Interviewer: The target is a bacterial YafQ family toxin from a type II toxin-antitoxin system: MYKIKILKGYKKQYKKLSVDNQMLVDNIVQKLANNERLEEKYQDHKLKGEYKDFRECHIKPDLLLVYQKQENLLILTCVSVGSHSDLFG

The starting nanobody, numbered sequentially rather than by an antibody scheme, is: QVQLQESGGGLVQPGGSLRLSCAASGFVYVVHTMSWVRQAPGEGREWVSRINSYTGETYYADSVKGRFTIARDNVKNTLYLLMDSLKSDDTAVYYCARGLLDEEDPDDYDYWGQGTQVTVSS

Predicted structure:
Amino acid sequence: MYKIKILKGYKKQYKKLSVDNQMLVDNIVQKLANNERLEEKYQDHKLKGEYKDFRECHIKPDLLLVYQKQENLLILTCVSVGSHSDLFG
Amino acid sequence: QVQLQESGGGLVQPGGSLRLSCAASGFVYVVHTMSWVRQAPGEGREWVSRINSYTGETYYADSVKGRFTIARDNVKNTLYLLMDSLKSDDTAVYYCARGLLDEEDPDDYDYWGQGTQVTVSS
């Protein structure tokens, strides 16, 4: 079971989400913290380049979660959450 | 829909004990802090205690340290405040509230219960 850390950017983005989207994201975060495998539809994958230590999954087509798992420390960091343009635009 | 409902308040003599409960609904608060906040008649809100929903780490106001204990039952989704050695200045309406992890300012809390009255009087 992973300890959860959330970054300031995640907090700000999370508060802008609807209550329904917050619950969807929280369900996925809980699964990740329990080291559960995500269903294929969430397209969980590693990011490339300078973000190589981060992962991304698609909660909905335009609701993305960026996170980091440090397996040696058992820490799950919630990095950012939101639409593709909110995160990468 | 997130809902918080407090119970367990009442009239108690100085030195007595009470256990407050806060029933939570709307599941899966993995990135949240739960807090107790109280408000005495004619006074502002006073933060009492908080617990990190994930780590279980607890924090207390100096005015209640050693007398109050916050606890959470993950199975029942219920937050508790165990109050011992009650004093007359503990008389207040007690609210439970939800914030994100590491939120310390009650102004940032996003969901609040309706409150339960605690009265400490001889």

Designer: All structures and outcomes here are computed predictions, not laboratory measurements.

Interviewer: What does Asp102Asn+Glu103Gly do in the binder's CDR3?

Designer: The predicted effect is negative, so the start remains the parent, our best design so far. Glu103 loses the charge that pairs with target Lys15, while Asp102 only grazes target Lys11. The lost salt bridge may matter, but the variant cannot be placed reliably.

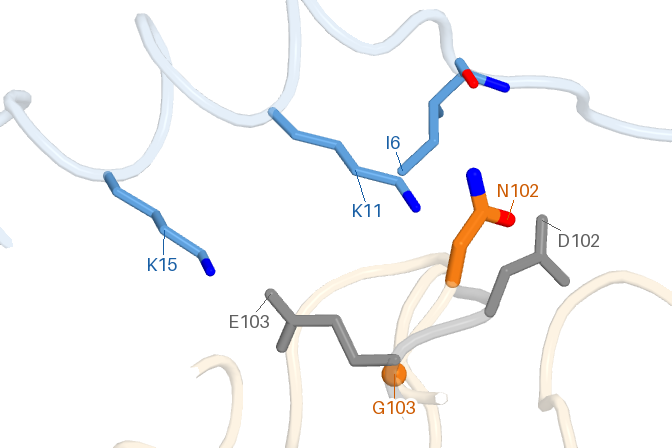
Asp102Asn+Glu103Gly is overlaid on the parent's pose, with old side chains gray, new ones orange, and target Ile6, Lys11 and Lys15 blue. The close-ups each come from a single predicted structure, whose polar contacts are dashed; only those that persist from model to model count as bonds in the text.

Interviewer: And Leu100Ser, in the same loop?

Designer: It comes out far behind in the prediction, with no dependable pose. Leu100 rests against target Lys11, Tyr14 and Lys15. Lysine stems and a tyrosine ring offer a greasy surface, which small, polar serine probably cannot cover.

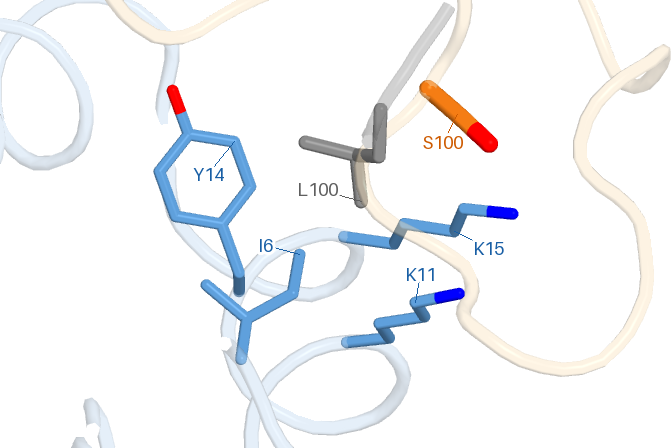
Leu100Ser is overlaid on the parent's pose beside target Ile6, Lys11, Tyr14 and Lys15.

Interviewer: What about Val31Met+Leu101Phe?

Designer: The prediction is essentially unchanged, and the parent stays. In CDR1, position 31 moves from target Ile6 and Tyr14 to Ile4, Asp26 and Val29. Position 101 leaves target Ile4, keeps Ile6 and adds Tyr10, Lys11 and Tyr14. The new packing may be offset by the loss of binder Glu103's salt bridge.

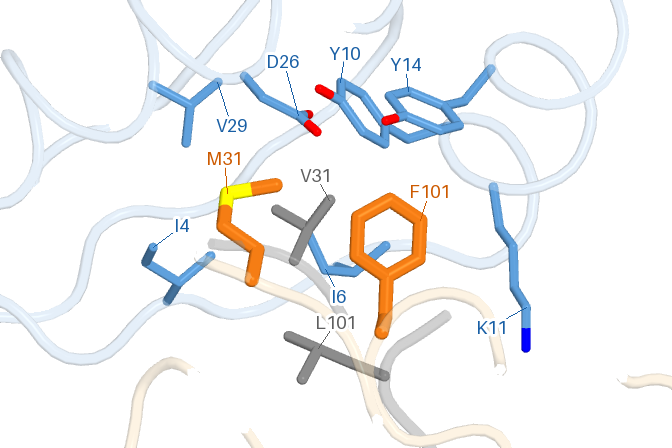
Val31Met+Leu101Phe is shown with target Ile4, Ile6, Tyr10, Lys11, Tyr14, Asp26 and Val29.

Interviewer: How does Gly26Arg fare in CDR1?

Designer: It comes out ahead in the prediction and becomes the parent. Glycine hardly reaches target Met23, whereas arginine lies against it and forms a salt bridge with target Asp20, so length and charge both plausibly help. Binder Tyr111 also gains a hydrogen bond to target Gln22.

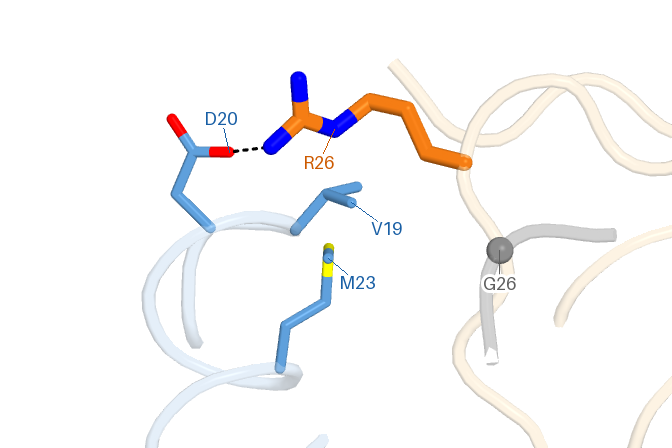
Gly26Arg is shown with target Val19, Asp20 and Met23.

Interviewer: And Arg26Ser+Tyr54Arg?

Designer: That pair is expected to hurt. Serine gives up the contacts with target Asp20 and Met23. In CDR2, Arg54 keeps tyrosine's hydrogen bond to the target's Tyr2 backbone, but trades packing against Tyr2 and Ala33 for a hydrogen bond to Asn34. The binder also shifts, and neither swap can be blamed alone.

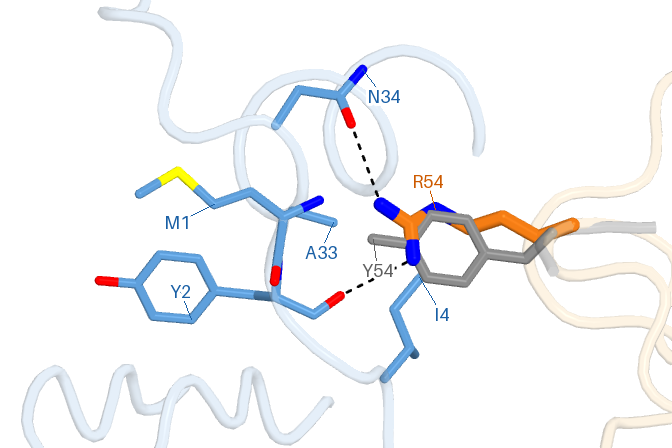
Tyr54Arg appears with target Met1, Tyr2, Ile4, Ala33 and Asn34.

Interviewer: What does Leu101Phe do by itself?

Designer: The variant is less likely to bind, by the model. The side chain leaves target Ile4 for Ile6, Tyr10, Lys11 and Tyr14, while binder Arg98 and Asp108 lose hydrogen bonds to target Gln22 and Lys15, respectively. The ring touches more, but its bulk may unsettle the rest of CDR3.

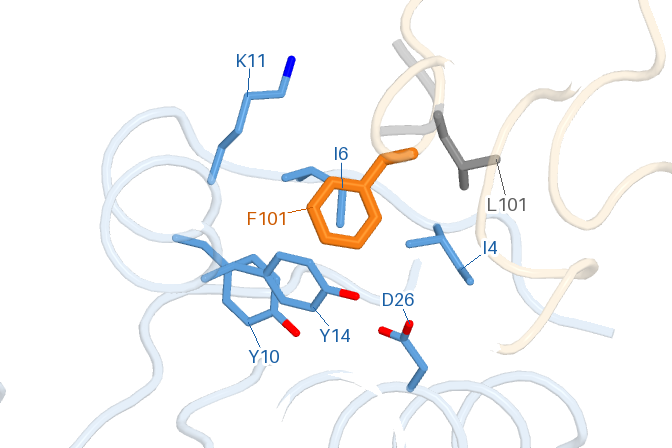
Leu101Phe appears with target Ile4, Ile6, Tyr10, Lys11, Tyr14 and Asp26.

Interviewer: What happens with Tyr54Asn+Thr55Glu?

Designer: The predicted effect is positive, and both swaps carry forward. Asn54 gives up packing against target Ala33 but hydrogen bonds to the backbone of Ile4 as well as Tyr2. Glu55 lies against target Lys3, where threonine has no lasting contact. A short amide seems suited to this exposed backbone, and an acid to the lysine, though their contributions are not separated.

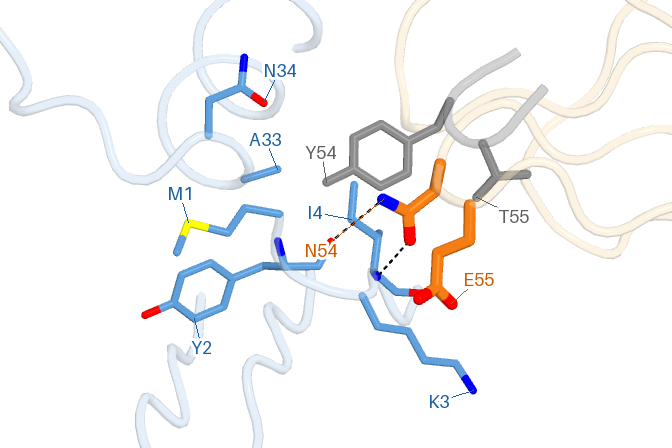
Tyr54Asn+Thr55Glu is drawn with target residues including Tyr2, Lys3, Ile4 and Ala33.

Interviewer: And Asp108Thr+Tyr111Ala, in CDR3?

Designer: It falls behind in the prediction. Asp108's backbone hydrogen bond with target Lys15 gives way to a glancing contact, and alanine loses tyrosine's packing against target Val19. CDR1 also loses hydrogen bonds to target Asp26 and Gln30, so the cost may extend beyond the edited loop.

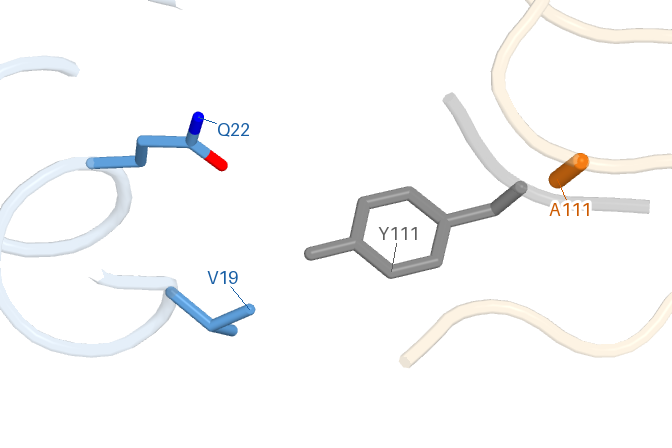
Tyr111Ala is drawn with target Val19 and Gln22.

Interviewer: How about Tyr29His+Val30Tyr in CDR1?

Designer: The predicted effect is strongly negative. His29 loses tyrosine's packing against target Asp26 and Asn27. Tyr30 still touches target Gln30, but lacks valine's backbone hydrogen bond to it and the contact with target Ile4. The ring may be too large here, although either swap could be responsible.

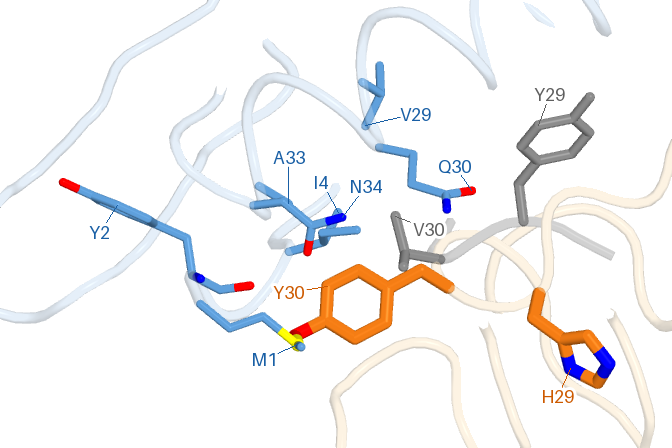
Tyr29His+Val30Tyr is shown with target residues including Ile4, Val29 and Gln30.

Interviewer: What comes of Asn54Asp+Glu103Phe?

Designer: It is much less likely to bind, by the model. Asp54 loses the bonds to the target's Tyr2 and Ile4 backbone, perhaps because aspartate lacks asparagine's side-chain hydrogen bond donor. Phe103 cannot form the salt bridge with target Lys15 and instead meets target Lys3, Ile4 and Lys5 as the binder changes position.

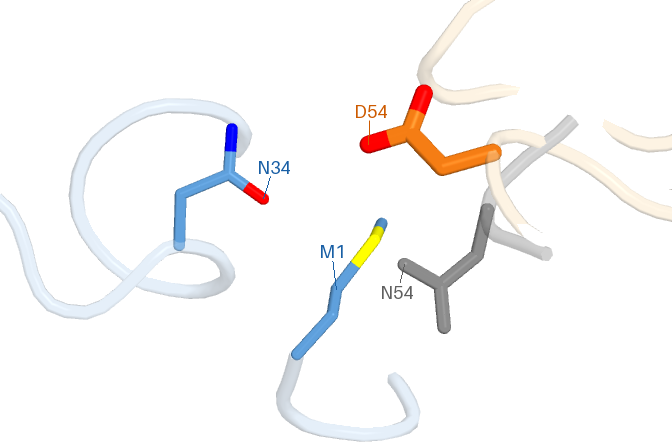
Asn54Asp appears with target Met1 and Asn34, with the parent overlaid on the variant's pose.

Interviewer: And Arg26Gly+Tyr29Ser?

Designer: The pair is expected to help, and this variant becomes the parent. Ser29 hydrogen bonds to target Asp26, which tyrosine only leans against, and binder Phe27 gains packing against target Gln22 and Asp26. A smaller residue may let CDR1 settle against the helix. Gly26 makes no stable contact, but Arg26 has by now lost its salt bridge and only touches target Met23, so removing it may cost little.

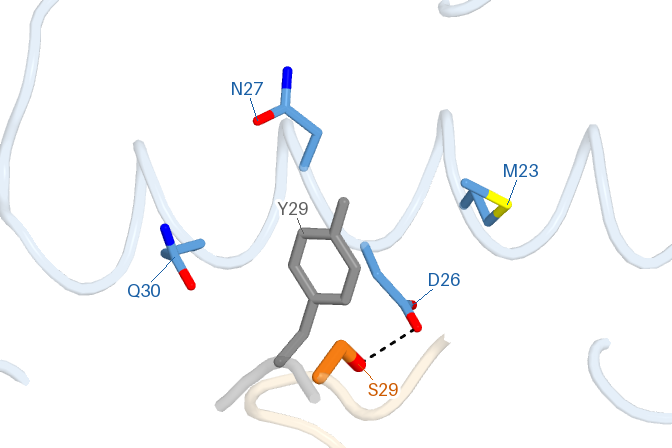
Tyr29Ser is shown with target Met23, Asp26, Asn27 and Gln30.

Interviewer: What does Pro106Ile do in CDR3?

Designer: Its predicted effect is negative. Neither residue holds a contact with the target, so direct interactions don't explain this. Binder Leu101, Glu103 and Asp108 lose polar contacts with target Lys11 or Lys15, suggesting that proline's rigidity supports the loop's shape.

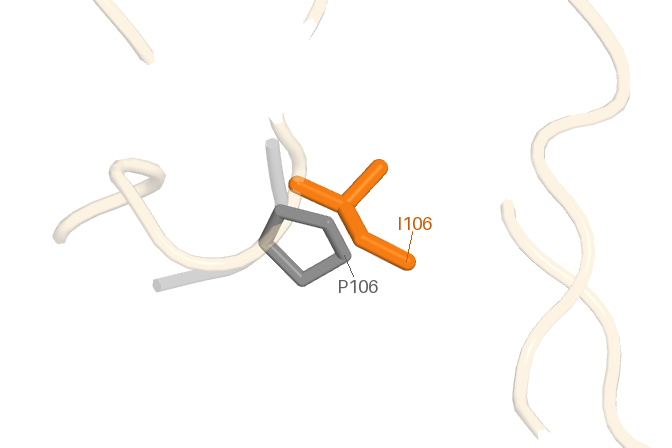
Pro106Ile is shown with no target residue close enough to draw.

Interviewer: How does Phe27Arg+Asp108Glu compare?

Designer: It comes out behind in the prediction. Phe27 covers target Gln22, Met23 and Asp26, while arginine keeps only Met23. Glu108 trades a backbone hydrogen bond for a salt bridge with target Lys15, but binder Glu103 loses its own, so the lysine merely changes partners.

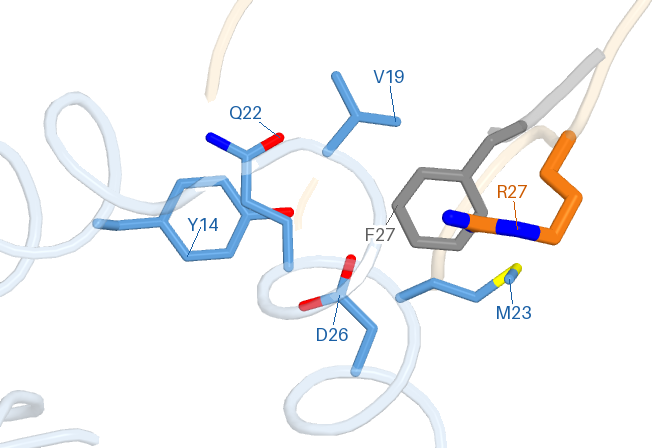
Phe27Arg appears with target Tyr14, Val19, Gln22, Met23 and Asp26.

Interviewer: And Leu100Val?

Designer: That swap is expected to hurt. Valine keeps target Lys11 and Tyr14 and picks up Ile6, but no longer reaches Lys15. Binder Leu101 also loses its backbone hydrogen bond with target Lys11. Being hydrophobic is apparently not enough without leucine's length and shape.

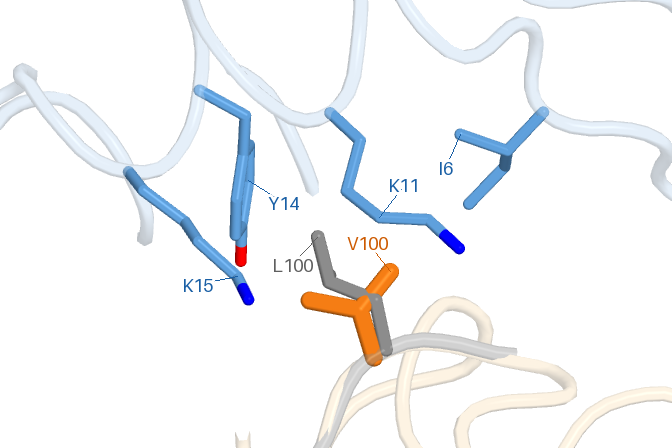
Leu100Val is drawn with target Ile6, Lys11, Tyr14 and Lys15.

Interviewer: What about Leu100Tyr+Asp108Gly?

Designer: It lands far behind in the prediction. Tyrosine keeps leucine's partners and adds target Ile6, while glycine loses the hydrogen bond with target Lys15. CDR1 rearranges too, with binder His32 losing its bond to target Tyr14. Extra bulk, a looser loop, or both could be the cause.

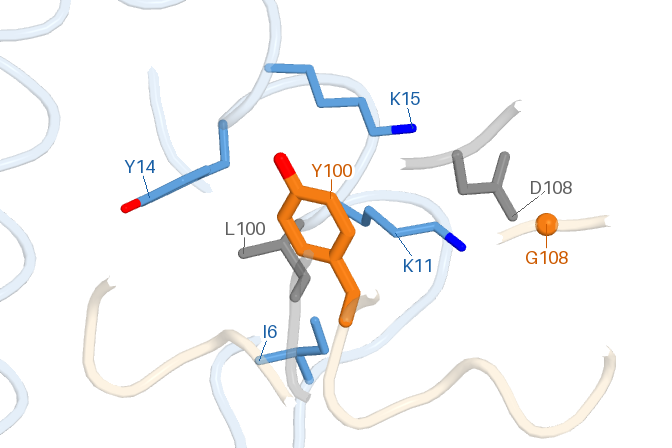
Leu100Tyr+Asp108Gly is shown with target Ile6, Lys11, Tyr14 and Lys15.

Interviewer: How does Phe27Leu+Ser29Arg fare?

Designer: By the model, it is far less likely to bind. Leu27 holds none of phenylalanine's contacts with the helix, and Arg29 touches target Asp26 without serine's hydrogen bond. No salt bridge forms there despite the opposite charges, possibly because arginine is too long for the space.

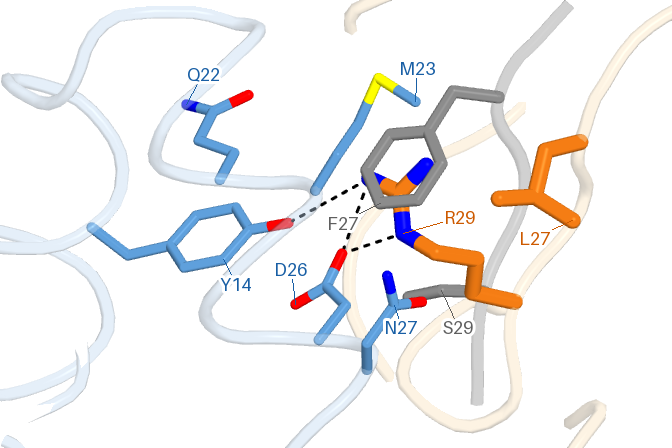
Phe27Leu+Ser29Arg appears with target Tyr14, Gln22, Met23, Asp26 and Asn27.

Interviewer: And Phe27Met+Leu100Glu?

Designer: The predicted effect is strongly negative. The placement is too uncertain to read new contacts. The pair removes the ring lying over target Gln22, Met23 and Asp26, and puts a charge where leucine meets target Tyr14 and the lysines. Those lysines may offer position 100 mainly a nonpolar surface, but this variant doesn't isolate that.

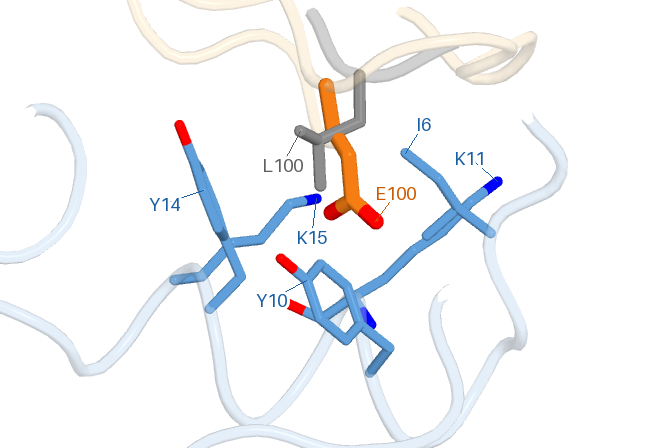
Leu100Glu is overlaid on the parent's pose beside target Ile6, Tyr10, Lys11, Tyr14 and Lys15.

Interviewer: What happens with Ser29Asp+Tyr111Arg?

Designer: It is expected to hurt badly. Asp29 puts a negative charge beside target Asp26 in place of a hydrogen bond, and binder Phe27 loses its packing against the helix. Position 111 only brushes target Val19 before and after, so repulsion is the likelier explanation.

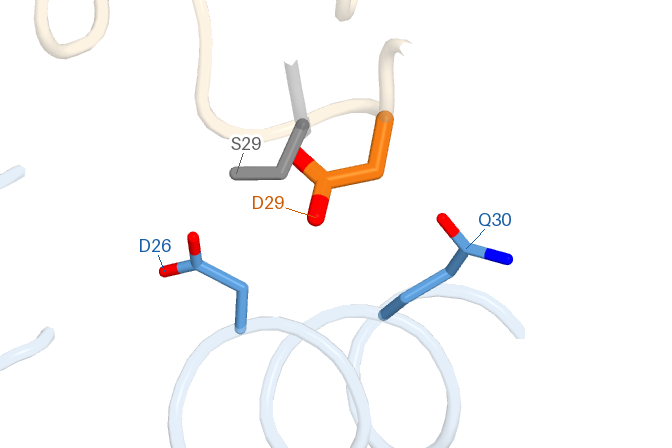
Ser29Asp is drawn with target Asp26 and Gln30.

Interviewer: Which design ranks highest overall?

Designer: The one carrying Tyr29Ser+Tyr54Asn+Thr55Glu, with position 26 back at glycine. It comes out far ahead of the start in the prediction, with a confidently modelled interface: QVQLQESGGGLVQPGGSLRLSCAASGFVSVVHTMSWVRQAPGEGREWVSRINSNEGETYYADSVKGRFTIARDNVKNTLYLLMDSLKSDDTAVYYCARGLLDEEDPDDYDYWGQGTQVTVSS

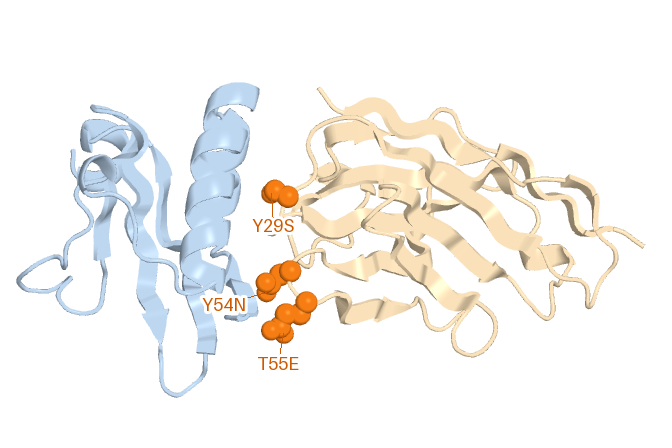
The whole final complex shows the target in pale blue and the binder in pale orange, with side chains that differ from the start as orange spheres.

Interviewer: So what does this target want from a binder?

Designer: In CDR1, the predictions favor aromatic Phe27 against target Gln22, Met23 and Asp26, with a small, neutral hydrogen bond donor, Ser29, beside that aspartate. Compact Val30 and Val31 cover target Ile4, Gln30, Ile6 and Tyr14, and binder His32 hydrogen bonds to that tyrosine.

In CDR2, they favor a short amide, Asn54, at the target's Tyr2 and Ile4 backbone, and acids around target Lys3, where binder Glu55 packs and Glu57 forms a salt bridge.

In CDR3, they favor leucines at 100 and 101, covering the surface made by target Ile4, Ile6, Lys11, Tyr14 and Lys15. Binder Glu103 and Asp108 hold target Lys15 through a salt bridge and a backbone hydrogen bond, and binder Pro106 probably shapes the loop.

Single swaps argue against a smaller residue at binder position 100, phenylalanine at 101 and isoleucine at 106. Paired swaps argue, less directly, against a charge at 29 or 54, bulk at 30, and losing the ring at 27 or the acids at 103 and 108.